# Designing a minibinder against a Streptomycetaceae DUF427 protein

The target is a DUF427 domain-containing protein from Streptomycetaceae.

Target sequence: MTPHSPGTSTGTGTGTGAHRVEVVPGTQHVTVTIDGRVVAESRRPLLLFETGLPVRYYLPPQDVDLSLFEPTDTHTTCPFKGEAAYWTYRGTEGGGGPRPDVVWAYPDPLDTVAEIKDHLSFYDTVADISVKDTD

Starting binder: QILRAFGMSERDYIRWMEDRLQAMEEKGQYVPSRQIRKAKRILRRNLSLGSPKAIRLLRSKFSDSDFSAIAQIIFP

Here is the predicted structure of the unmutated complex.
């Protein structure tokens, strides 16, 4: 039979619950601003839903002004998404200086989240992420 | 190729979450150290929780914005 039906008791067998990650294409208009400068604007974000966490927006690299950022040697590993690589925002003269490792991406994500490959996401404690529905 | 999403026990998830918080506390960036220490204490007292329950517990102990910041450290 098809276990795809909602509400069917499948996949939790042990009662421990599962940490899940799901990626959904969005149509929202996302604008990212760091220290008063727009660094990204996209109408094709990926929305990442992770168990118990707020939604995360991953933007295509084509919609991010990558000239404003410098790659770093920082890497972290998430058991659910893979290895993240990081970028520092260079800052501007007179603007507050660099913002280290404020952007991440997964160059080789796990198969379960393959869609986020090379898409960029931002720490929202540093970046102002404005999200507007387009419909 | 790094395929490490599976094979972790519930205790391994809590320890991994703590290790992530410890690394960020040492950097001293973007989240106040006081909030990182609070999150670590909560996790240390609850080593038997599974990852979803640990996340729910953290969410209950922080404001929405502070939880979001802590969660981004643990799960970028």
């Amino acid at each position: 039979m098809t276990p795809h039906s909602p509400g069917t008791s499948t996949g939790t067998g042990t009662g421990t619950g599962a940490h899940r990650v799901e990626v959904v294409p969005g149509t929202q208009h996302v604008t990212v601003t760091i220290d008063g400068r727009v660094v990204a604007e996209s109408r094709r974000p990926l929305l990442l839903f992770e168990t118990g966490l707020p939604v995360r927006y991953y933007l295509p690299p084509q919609d991010v002004d990558l000239s404003l950022f410098e790659p770093t040697d920082t890497h972290t590993t998430c058991p659910f998404k893979g290895e993240a690589a990081y970028w520092t925002y260079r800052g501007t003269e007179g603007g507050g200086g660099p913002r280290p490792d404020v952007v991440w991406a997964y160059p080789d994500p796990l198969d379960t989240v393959a869609e986020i490959k090379d898409h960029l996401s931002f720490y929202d404690t540093v970046a102002d992420i404005s999200v507007k529905d387009t419909d | 190729q790094i395929l490490r999403a599976f094979g972790m026990s519930e205790r391994d998830y809590i320890r991994w979450m703590e290790d992530r918080l410890q690394a960020m506390e040492e950097k001293g960036q973007y989240v106040p150290s006081r909030q990182i220490r609070k999150a670590k204490r909560i996790l240390r007292r609850n080593l038997s929780l599974g990852s979803p329950k640990a996340i729910r517990l953290l969410r209950s102990k922080f404001s929405d914005s502070d939880f979001s910041a802590i969660a981004q450290i643990i799960f970028p």

All structures and binding effects described here are computed predictions, not measurements.

## Round 1: I73K

Binder I73, in helix 4, only grazes target Y123. The predicted effect of I73K on affinity is strongly detrimental. The lysine lies against Y123, and although F75 leaves target H19, other contacts appear, so the contacts hardly explain the drop. Isoleucine may help hold the binder's fold together in a way lysine cannot.

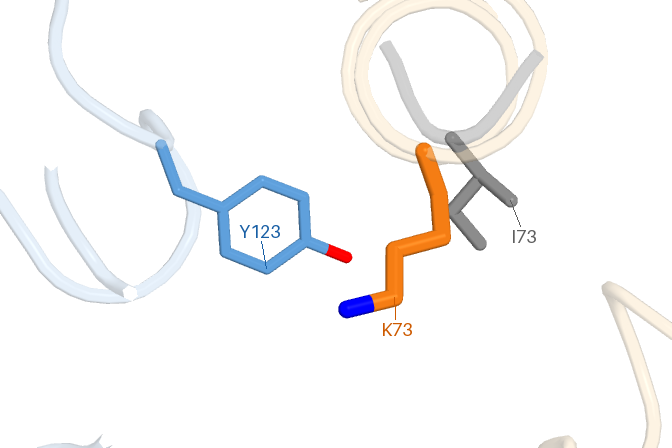
I73K beside target Y123, with the old side chain gray, the new one orange and target residues blue. Dashes in these pictures mark polar contacts in a single prediction; some don't hold up in repeat predictions, and the text doesn't count them.

## Round 2: R20Q and F67Y

Binder R20, in helix 1, rests on target T76, and F67, in helix 4, covers target L53 and P54. The computed verdict on this pair is a large loss. Q20 scarcely reaches T76, Y67 trades its nonpolar contacts for a hydrogen bond to the target G52 backbone, and binder Q72 and F75 also lose contacts. Either change could be responsible.

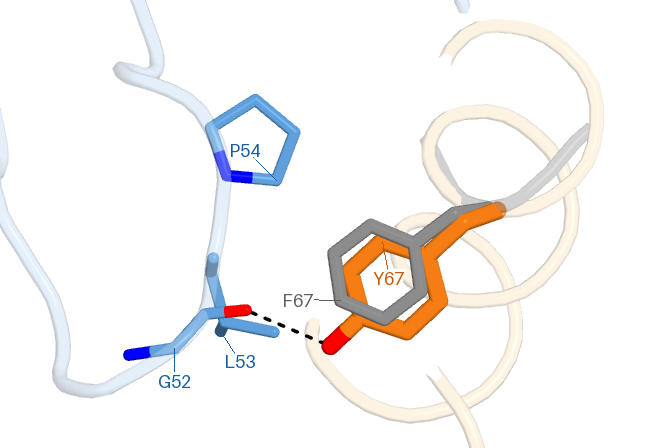
F67Y with target G52, L53 and P54.

## Round 3: R20E

R20, the binder's contact with target T76, now changes alone. With R20E in place, the binder is predicted to bind worse. Glutamate only brushes target T76 and T77. Both replacements are shorter than arginine and lack its positive charge, so reach or charge probably matters here.

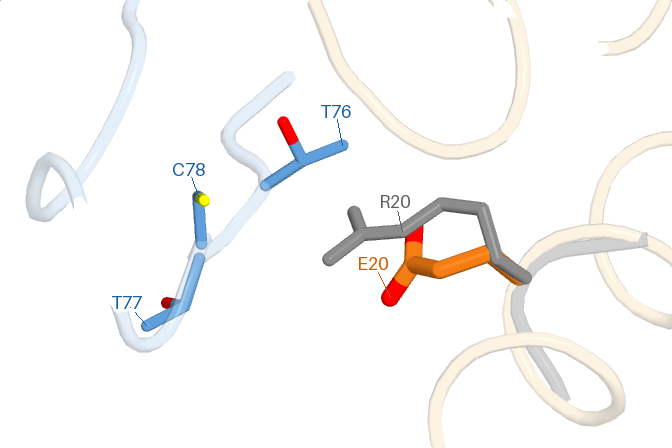
R20E with target T76, T77 and C78.

## Round 4: Q72L

Binder Q72, in helix 4, lies against target R56 and Y123 and hydrogen-bonds to the backbone of F122 and D124. The expected effect of Q72L on affinity is detrimental. Leucine keeps the packing and adds target W104, but it has no amide, and leaving those backbone groups unpartnered is the likely cost.

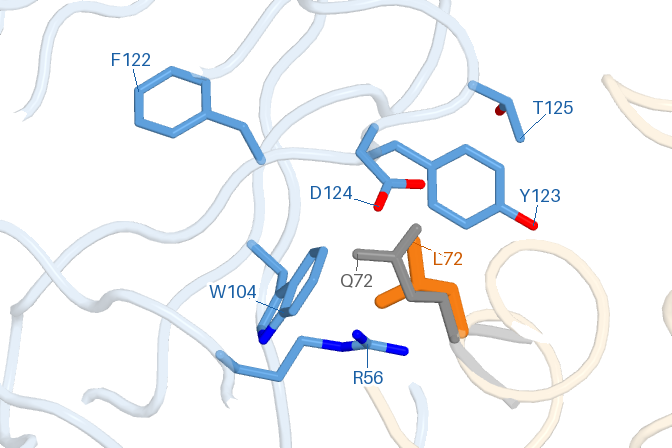
Q72L with target R56, W104, F122, Y123, D124 and T125.

## Round 5: Y13W and A69H

Binder Y13, in helix 1, touches target F80, while A69, in helix 4, just reaches target T125. The modelled verdict is that the pair is inconsequential. W13 extends to target P79, and H69 meets T125 and hydrogen-bonds to D124. Extra contacts evidently need not improve a design, and the starting binder remains the running best.

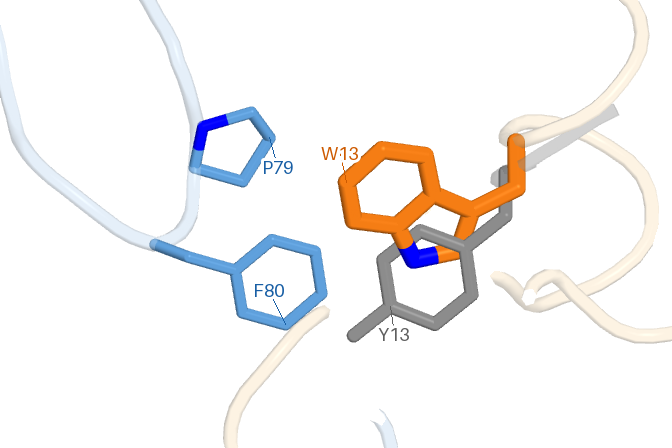
Y13W with target P79 and F80.

## Round 6: I55V

Binder I55, in helix 3, sits against target G52 and L53. With I55V in place, the binder is expected to bind about the same. Valine keeps G52 and loses L53, suggesting that this particular contact contributes little. The change is not kept.

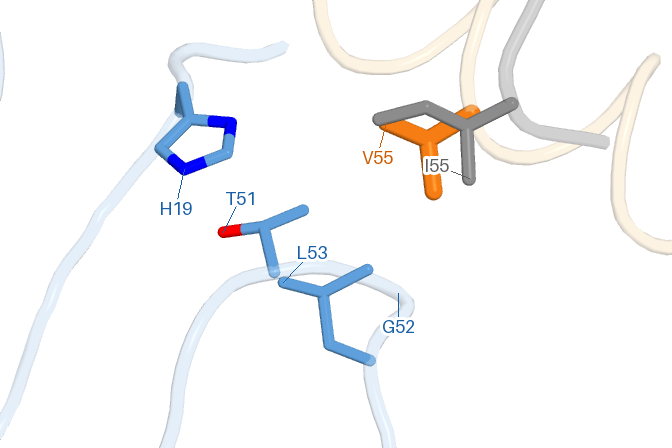
I55V with target H19, T51, G52 and L53.

## Round 7: Y13L and S48D

Binder Y13 leans on target F80, whereas S48, in a loop, has no persistent partner on the target. The predicted effect on affinity is beneficial, and both changes enter the running best. L13 still meets F80, so an aromatic ring seems unnecessary there, and D48 stays clear of the target. The contacts neither explain the gain nor show which change supplies it.

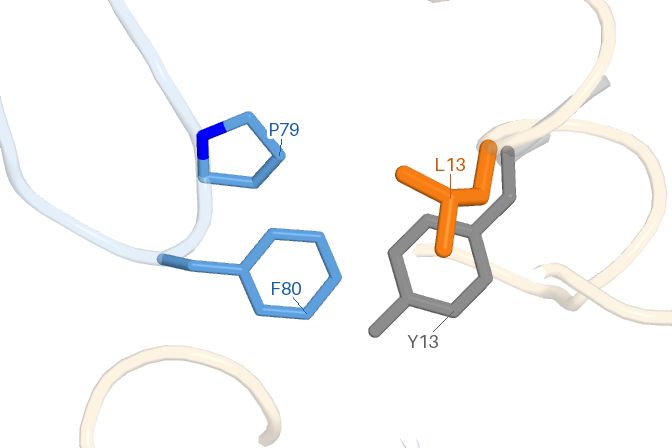
Y13L with target P79 and F80.

## Round 8: S68P and F75Y

Binder S68, in helix 4, hydrogen-bonds to target R56 and D124. F75, in the terminal loop, nestles among target H19, E50, L53 and F80. The computed verdict is strongly detrimental. Proline keeps the backbone bond to R56 and touches P54, but forfeits serine's side-chain bonds, and neighboring F67 leaves target L53 and P54. Y75 retains its partners and adds C78, though its hydroxyl may suit this largely nonpolar pocket poorly. The two effects cannot be separated.

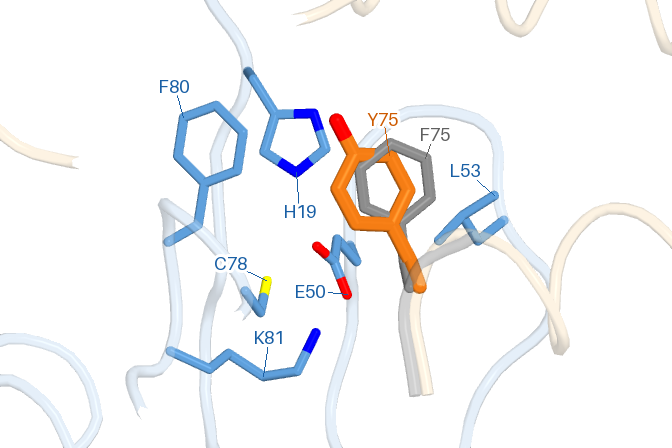
F75Y with target H19, E50, L53, C78, F80 and K81.

## Round 9: R59S and Q72K

Binder R59, in helix 3, hydrogen-bonds to the target G52 backbone, as Q72 does to that of F122 and D124. With both changes in place, the binder is predicted to bind far worse. The model cannot place it reliably, so there are no new contacts to interpret. Serine is probably too short to replace arginine, and lysine would bring positive charge near target R56, but either explanation is conjecture.

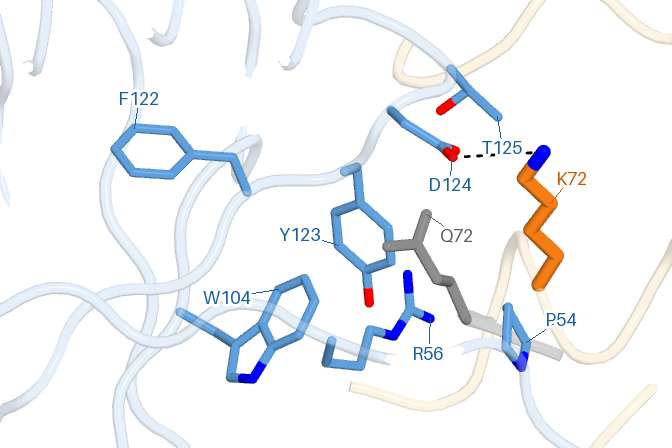
Q72K with target P54, R56, W104, F122, Y123, D124 and T125.

## Round 10: Q29L and P76Y

Binder Q29, in a loop, touches target P100. The terminal P76 rests against target W104 while its backbone hydrogen-bonds to K81 and Y106. The expected effect on affinity is a large loss. L29 keeps P100 and Y76 keeps W104, but the terminal hydrogen bonds switch to target T76 and Y86, and binder S68 lets go of target R56. The bulky tyrosine may displace this end of the binder, although it is not tested alone.

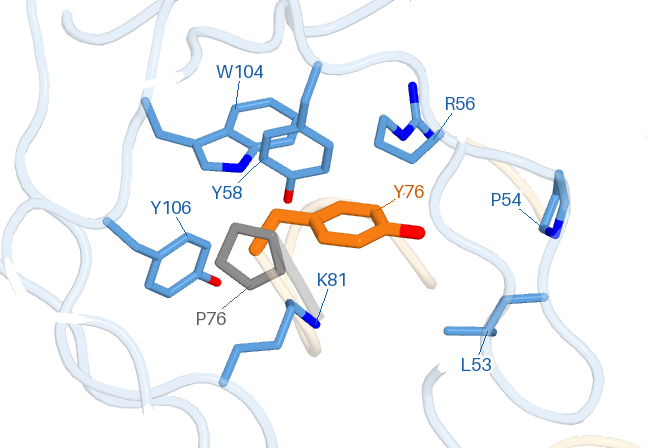
P76Y with target L53, P54, R56, Y58, K81, W104 and Y106.

## Round 11: L13A and F75L

Binder L13 and F75 both touch target F80, and F75 also meets H19, E50 and L53. The modelled verdict is detrimental. A13 still reaches F80, while L75 keeps only L53 and F80 and makes a backbone bond to target R56, which binder S68 releases. Both side chains shrink, so looser packing is a plausible cause.

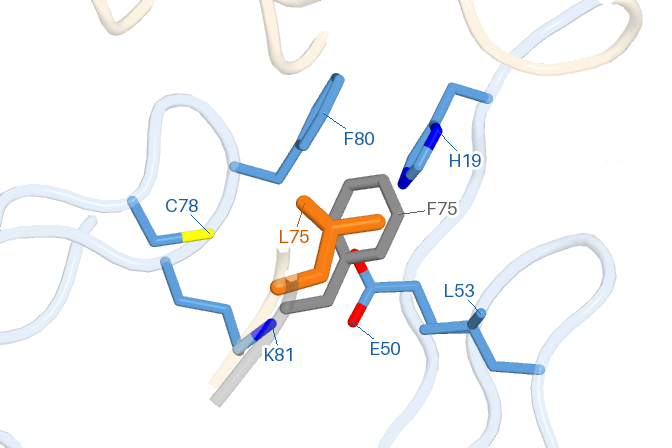
F75L with target H19, E50, L53, C78, F80 and K81.

## Round 12: E10D

Binder E10, in helix 1, makes no lasting contact with the target. With E10D in place, predicted binding is essentially unchanged. Aspartate preserves the charge and likewise finds no partner, which fits a neutral result. The running best keeps E10.

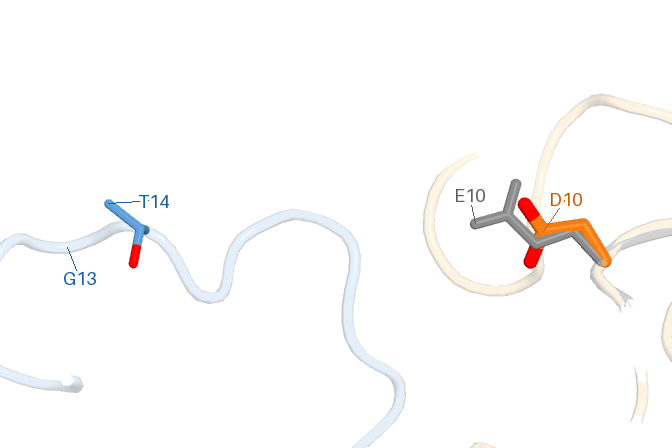
E10D with target G13 and T14.

## Round 13: F6E

Binder F6, in the opening loop, lies on target P79. The predicted effect of F6E on affinity is beneficial, and the change is carried forward. Glutamate itself does not engage the target, but binder L3 now meets target T77, and L13 reaches P79. Removing the ring may let the surrounding residues settle more closely against the target.

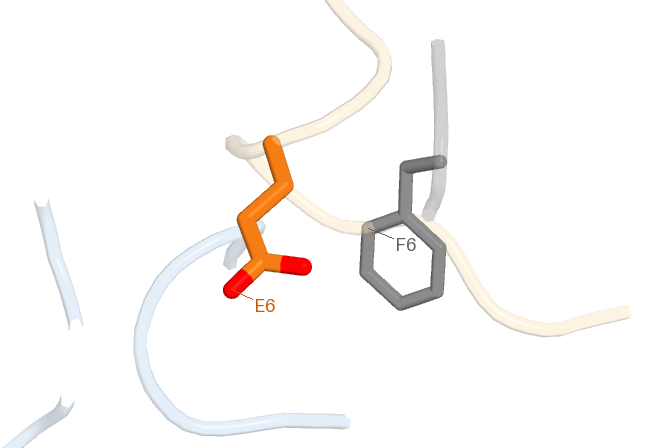
F6E, with the old binder laid onto the new pose and no target residue close enough to draw.

## Round 14: M24Q and G50T

Binder M24, in helix 1, touches target Y123, while G50, in a loop, has no regular contact. The computed verdict is beneficial, and both changes join the running best. Q24 largely withdraws from Y123, whereas T50 meets target G15 and G17. Binder E10 and L13 also reach G15, and M8 forms a backbone hydrogen bond with it. Engaging this glycine-rich, probably flexible target loop may account for the gain, though neither change is isolated.

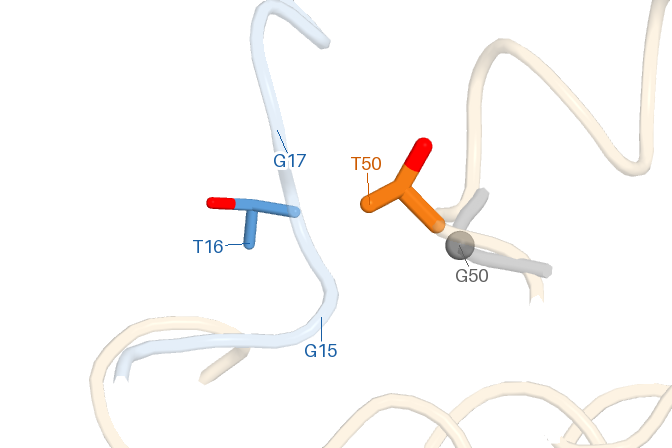
G50T with target G15, T16 and G17.

## Round 15: F75L

Binder F75, still among target H19, E50, L53 and F80, now changes alone. With F75L in place, the binder is predicted to bind far worse. Leucine touches the same residues, but binder L3 leaves target T77 and P79, and M8 loses its bond to G15. Taken with rounds 8 and 11, this suggests that the pocket favors phenylalanine's flat, unsubstituted ring.

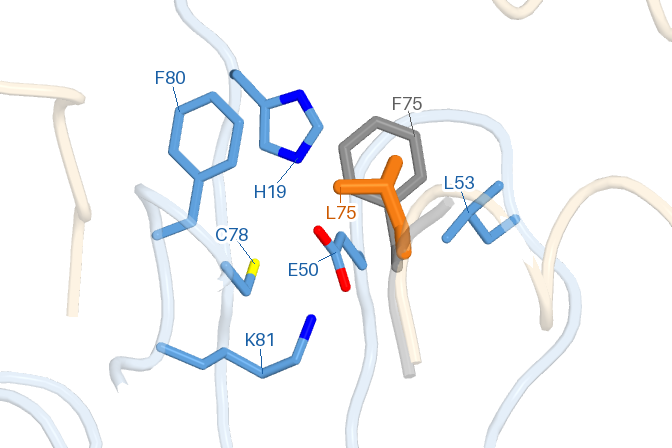
F75L with target H19, E50, L53, C78, F80 and K81.

## Round 16: P52N and P76L

Binder P52, in helix 3, contacts target A18, H19 and T51, and P76 is held by target K81, W104 and Y106. The expected effect on affinity is detrimental. N52 hydrogen-bonds to H19 but abandons A18 and T51. L76 adds target Y86 and Y123, while the K81 bond passes to binder F75, and L13 slips off target G15 and T16. Losing the rigidity of either proline could be the cost.

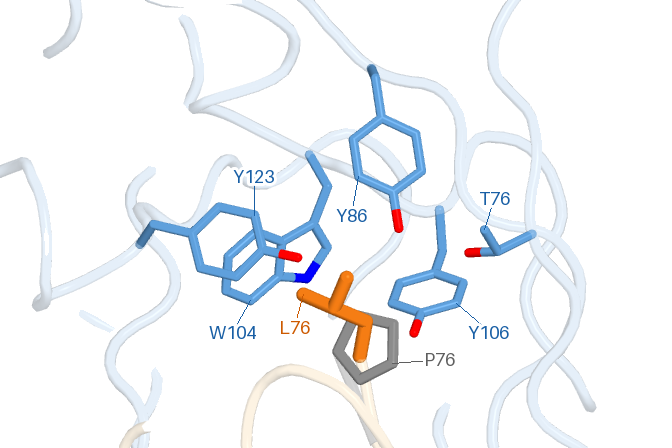
P76L with target T76, Y86, W104, Y106 and Y123.

## The final design

The best design comes from round 14 and carries F6E, Y13L, M24Q, S48D and G50T. It is predicted to bind far better than the start, with a confidently modelled interface.

Final binder: QILRAEGMSERDLIRWMEDRLQAQEEKGQYVPSRQIRKAKRILRRNLDLTSPKAIRLLRSKFSDSDFSAIAQIIFP

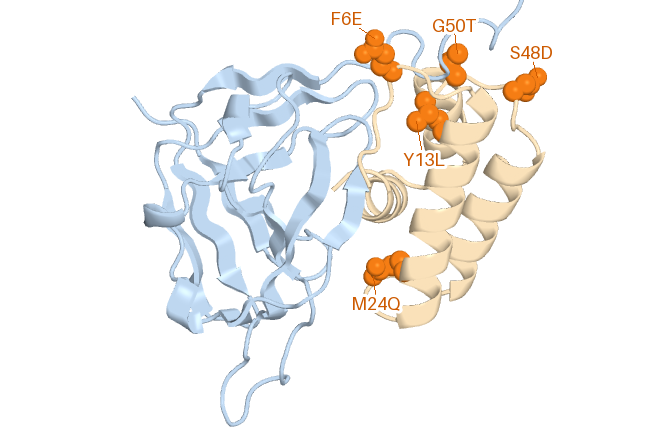
The final complex, with the target pale blue, the binder pale orange and side chains that differ from the start as orange spheres.

## What this target wants

The predictions favor phenylalanine at binder 75, among target H19, E50, L53 and F80, and a glutamine at 72 to hydrogen-bond with the backbone of target F122 and D124. They also favor arginine at 20, against target T76, and isoleucine at 73. Single changes support each of these choices.

Paired changes argue more tentatively for keeping the binder's nonpolar F67 over target L53 and P54, the hydrogen-bonding S68 and R59, and the prolines at 52 and 76. Binder W16 against target T77 to P79, Y30 against P100, and the salt bridge from K27 to D101 persist in the final model but go untested.

The predicted gains come around these anchors: glutamate at binder 6, leucine at 13 together with D48, and threonine at 50 together with Q24, the last pair accompanying new contacts with the target loop around G15. The predictions disfavor shrinking binder 75, replacing the amide at 72, and putting lysine at 73 or glutamate at 20, and they do not reward added contacts for their own sake.